A phenylalanine sits on a loop of the damage-inducible protein DinB from Fulvivirga, with two prolines close by and helices alongside. This is the target site for a 72-residue minibinder, which meets it with its first two helices.

Target sequence: MKKHFKDLMKYNDWANQRVLITYEEHAIEDDHLLTLFSHLISAQIVWLNRIKDLPTSPFPIWEQYKLRELRTMTMESSTNWLNYMDEHQFDTFEEMIFYKNSEEKRFESTIREIVTHMVNHSTYHRGQIALALKAKNIEPPVTDFIAYRRLK

Starting binder: MKYFGIDTQRIYEEMAKNPDEFYEYQKRRVKRKGLKFSKSEILFAVVFVKDNFDKFSDEQREFLLSLLKKLL

All structures and outcomes here come from computation, and none is measured in an assay. Each trial mutates the binder, starting from the best design so far.

## Trial 1: Positions 6, 10 and 14

The mutations are I to V at position 6, R to V at position 10 and E to Q at position 14, all in the first helix. I6 touches target T72, M73 and E76, R10 reaches target P58, F59, E63 and Y65, and E14 rests on target P55 and P58.

Introducing them is predicted to lower binding, so they are dropped. The variant has no reliable placement, leaving the cause unclear.

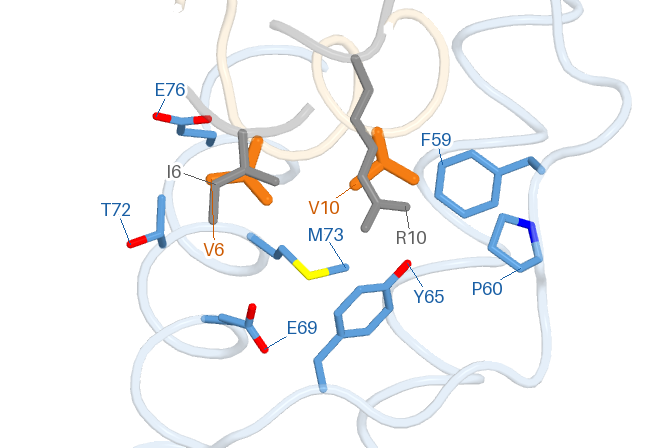
R to V at position 10 and I to V at position 6, with old side chains gray, new ones orange and target residues, including F59, Y65 and E76, blue. Throughout, dashed lines are the polar contacts of just the one model drawn; the text follows the consensus of the predictions, so the two can differ.

## Trial 2: Position 14

E to Y at position 14 replaces the glutamate lying against target P55 and P58.

The variant is predicted to associate more readily and becomes the best design so far. Y14 touches the same prolines, whose rings probably suit an aromatic face better than a charged carboxylate.

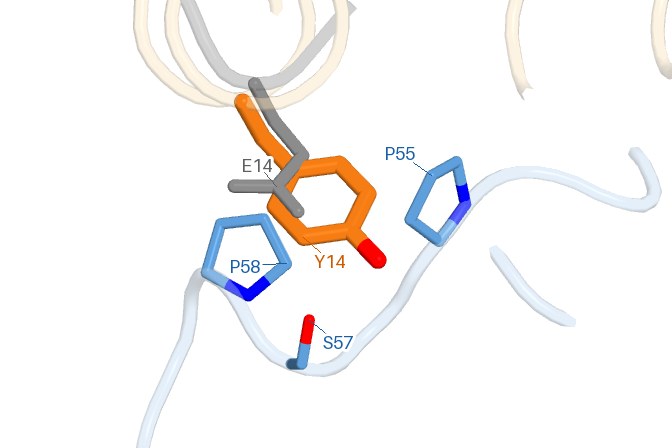
E to Y at position 14, beside target P55, S57 and P58.

## Trial 3: Positions 7, 10 and 21

This trial combines D to G at position 7, R to N at position 10 and E to I at position 21. D7 touches target I45 and F59 and hydrogen-bonds to N49, R10 pairs with target E63, and E21, in the second helix, has no steady partner.

The combination appears to impair predicted binding severely and is discarded. No dependable pose emerges, though losing two interface side chains is a plausible cause.

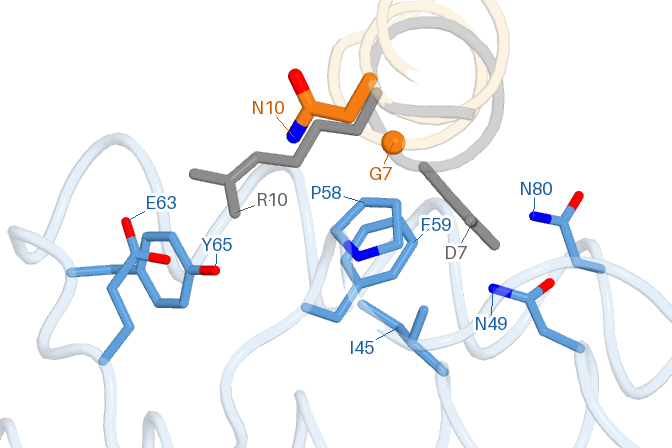
R to N at position 10 and D to G at position 7, overlaid on the earlier pose near target I45, F59 and E63.

## Trial 4: Position 10

R to F at position 10 comes alone. The arginine lies against target F59 and Y65, hydrogen-bonds to Y65 and the P58 backbone, and forms a salt bridge with E63.

The computed outcome is a greatly destabilized complex, so R10 stays. The variant cannot be placed with confidence, but a phenyl ring can supply none of those polar bonds, which may explain the loss.

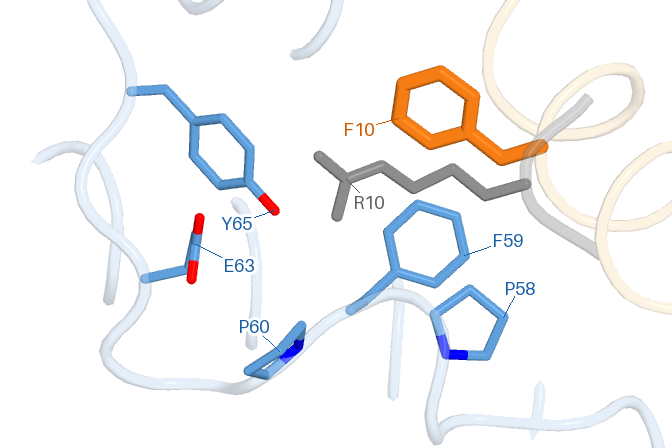
R to F at position 10, among target P58, F59, E63 and Y65.

## Trial 5: Position 32

R to K at position 32 changes a second-helix residue that forms salt bridges with target D53 and E95.

The modelled complex holds about as tightly as before, and R32 is retained. Lysine keeps only the E95 bridge, suggesting that the link from this position to D53 is dispensable.

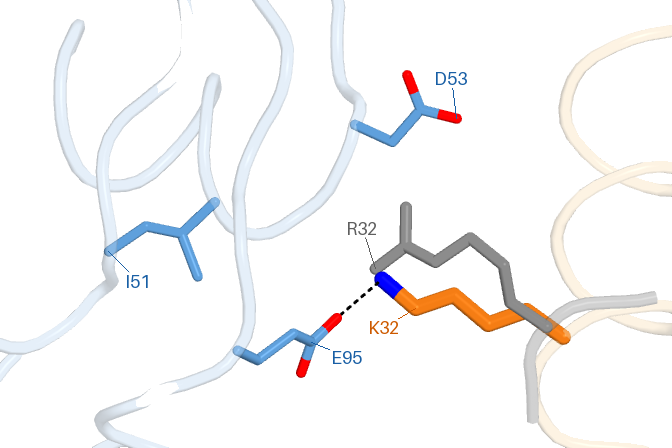
R to K at position 32, near target I51, D53 and E95.

## Trial 6: Position 7

D to L at position 7 replaces the aspartate that touches target I45 and F59 and hydrogen-bonds to N49.

Predicted recognition of the target is greatly improved, and L7 is carried forward. It loses the N49 bond but nestles among target I45, F59, M73, E76 and S77, with a backbone hydrogen bond to E76. Leucine probably fills this largely greasy pocket while removing a negative charge near that glutamate.

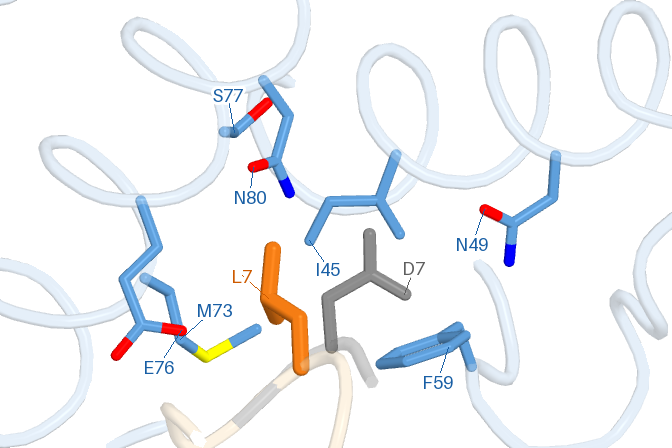
D to L at position 7, among target I45, F59, M73 and E76.

## Trial 7: Position 33

K to D at position 33 reverses the charge of a second-helix residue that only grazes target E95.

Introducing it is expected to leave binding about the same, and it is not kept. D33 has no steady contact, so this position seems peripheral.

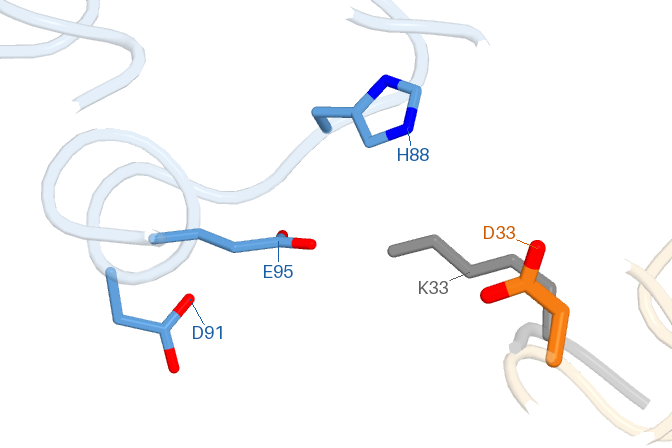
K to D at position 33, with target H88, D91 and E95.

## Trial 8: Positions 6, 7 and 14

The mutations are I to W at position 6, L to S at position 7 and Y to L at position 14. I6 touches target T72 and E76, L7 fills the pocket, and Y14 covers the target prolines.

This variant is predicted to associate far less readily and is dropped. The binder shifts: W6 reaches target F59, T72 and M73, and L14 keeps the prolines. S7 bonds to target E76 but packs only against F59. An underfilled pocket may contribute, though no mutation is isolated.

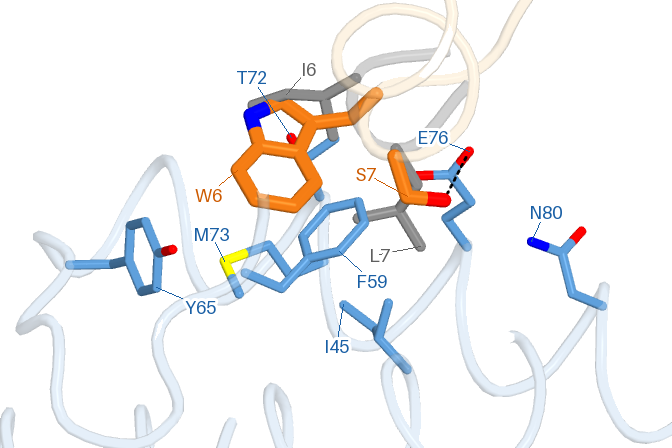
L to S at position 7 and I to W at position 6, near target I45, F59, M73 and E76.

## Trial 9: Positions 5, 6 and 10

G to N at position 5 joins I to H at position 6 and R to M at position 10. G5, in a loop, brushes target E76, I6 rests on target T72 and E76, and R10 bonds to target P58, E63 and Y65.

Together they appear to impair modelled binding and are set aside. N5 gains a hydrogen bond to target N80 and H6 still touches target T72, but M10 keeps only target F59. Losing the arginine's bonds may outweigh any gain.

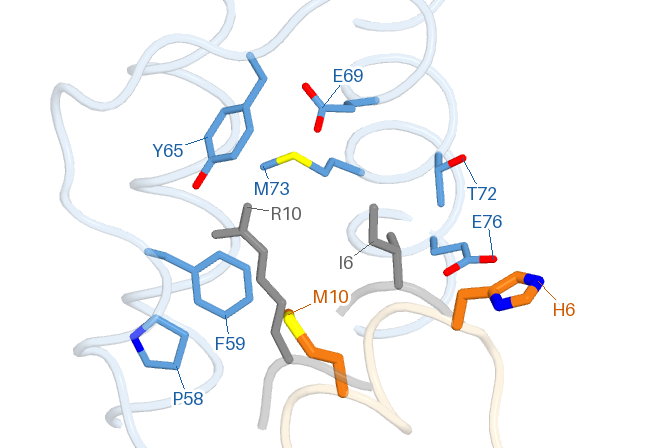
R to M at position 10 and I to H at position 6, near target F59, Y65 and T72.

## Trial 10: Position 10

R to Y at position 10 swaps out the arginine held by target P58, F59, E63 and Y65.

The predicted result is a less stable complex, so R10 remains. Y10 touches target F59 and hydrogen-bonds to E69, apparently a poor exchange for the original salt bridge and hydrogen bonds.

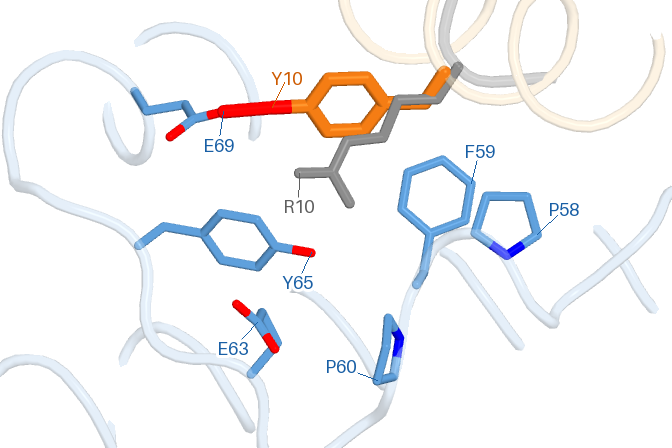
R to Y at position 10, with target F59, E63, Y65 and E69.

## Trial 11: Position 25

Y to F at position 25 removes the hydroxyl from a second-helix ring lying against target D53 and L54.

The computed complex holds less tightly, and Y25 stays. F25 keeps only target L54, and binder R28 also stops packing against target D53. The hydroxyl may help seat both residues on this loop.

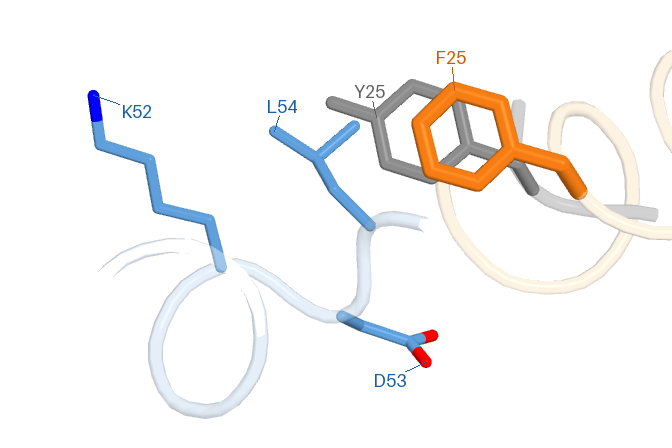
Y to F at position 25, beside target K52, D53 and L54.

## Trial 12: Positions 6, 7 and 28

This trial makes I to F at position 6, L to F at position 7 and R to E at position 28. I6 touches target T72 and E76, L7 occupies the pocket, and R28 grips target D53 through a salt bridge and a bond to its backbone.

Predicted recognition is far poorer, and the set is rejected. F6 moves onto target Y65 and M73, F7 reaches target I41, and E28 loses steady contact. Pocket crowding and repulsion from target D53 are both plausible causes.

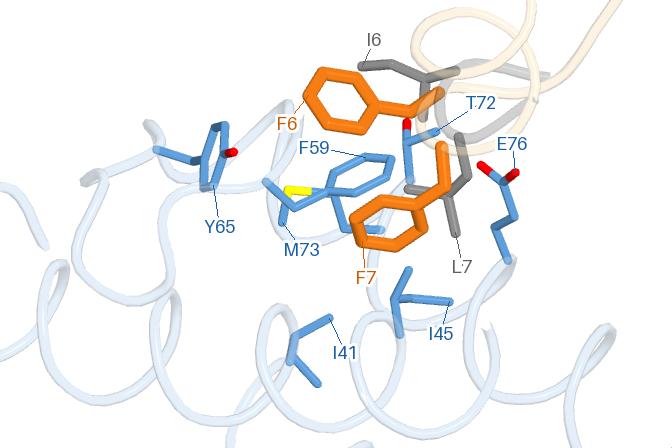
L to F at position 7 and I to F at position 6, near target I41, F59, Y65 and M73.

## Trial 13: Position 10

R to G at position 10 removes the side chain that bonds to target P58, E63 and Y65.

Introducing glycine is predicted to lower binding, so it is dropped. G10 only skims target P58 and F59. Small and bulky replacements alike fall short, pointing to arginine's combination of reach, charge and hydrogen bonding.

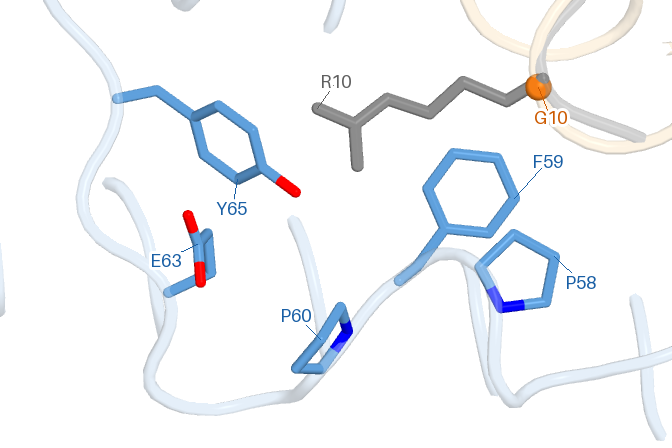
R to G at position 10, with target P58, F59, E63 and Y65.

## Trial 14: Position 14

Y to R at position 14 replaces the ring resting on target P55 and P58.

The variant is expected to associate far less readily, so Y14 stays. R14 hydrogen-bonds to target S57 and keeps P58 but loses P55. Covering both prolines probably matters more than adding a polar bond.

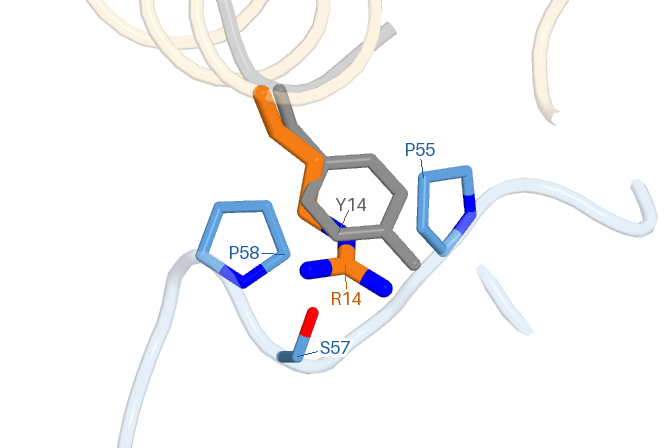
Y to R at position 14, beside target P55, S57 and P58.

## Trial 15: Position 7

L to F at position 7 now comes alone, replacing the leucine among target I45, F59, M73, E76 and S77.

It appears to impair predicted binding sharply, and L7 remains. F7 gains target I41 and loses S77, while binder R28 stops packing against target D53. The contacts alone hardly explain so large a drop, but the rigid ring may fit the pocket poorly.

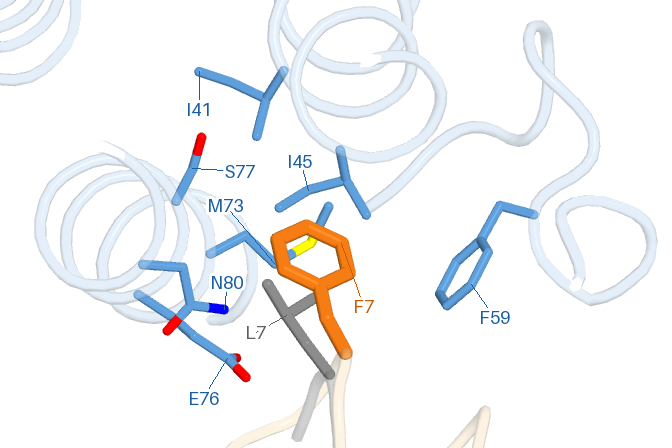
L to F at position 7, among target I41, I45, F59 and M73.

## Trial 16: Position 25

Y to E at position 25 puts an acid where the ring meets target D53 and L54.

The modelled outcome is a destabilized complex, and the mutation is discarded. E25 scarcely reaches either residue, probably because it lacks the ring's surface and shares the aspartate's charge.

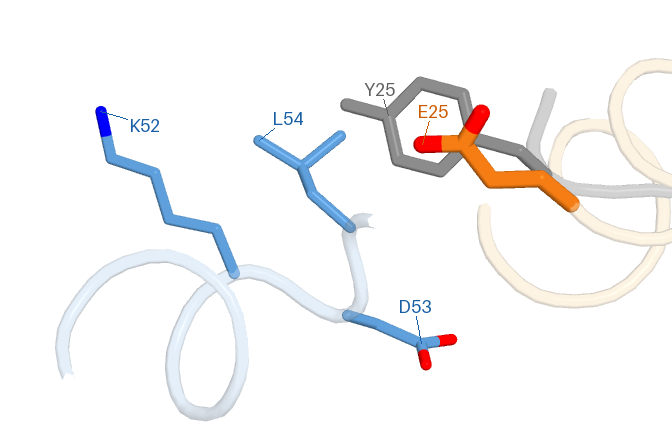
Y to E at position 25, beside target K52, D53 and L54.

## Trial 17: Positions 3, 15 and 33

The mutations are Y to K at position 3, M to F at position 15 and K to D at position 33. Y3, in a loop, has no steady partner, M15 in the first helix touches target P55, and K33 grazes target E95.

The complex is predicted to hold more tightly, and all three are kept. F15 covers target L54 as well as P55, while K3 and D33 make no lasting contact. Binder T8 and R32 gain hydrogen bonds to target E76 and I51, respectively. The added packing is a plausible explanation, but no variant isolates it.

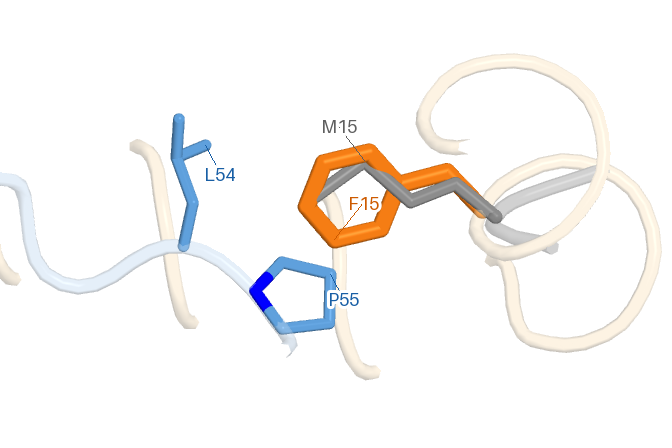
M to F at position 15, beside target L54 and P55.

## The final design

The overall best carries K3, L7, Y14, F15 and D33, and its predicted binding is far better than that of the starting design.

Final binder: MKKFGILTQRIYEYFAKNPDEFYEYQKRRVKRDGLKFSKSEILFAVVFVKDNFDKFSDEQREFLLSLLKKLL

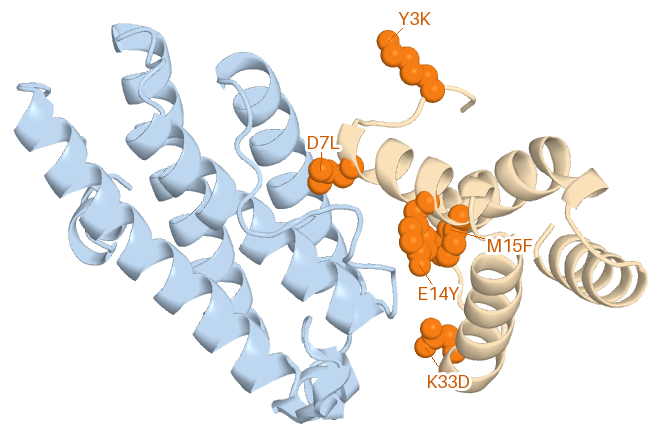
The whole final complex, with the target pale blue, the binder pale orange and side chains that differ from the start as orange spheres.

## What this target wants

The predictions favor a first helix anchored around target F59. Binder position 7 does best with leucine in the pocket lined by target I45, F59 and M73. Position 10 favors arginine, which bonds to target P58, E63 and Y65. Tyrosine at 14 suits the target prolines, and phenylalanine at 15 may usefully extend that cover. On the second helix, the predictions favor Y25, hydroxyl included, against target D53 and L54. Binder R28 pairs with that aspartate, though it is never changed alone, while position 32 tolerates lysine and 33 tolerates aspartate.

The predictions argue against aspartate or phenylalanine at 7, any tested replacement of R10, charged residues at 14, and phenylalanine or glutamate at 25.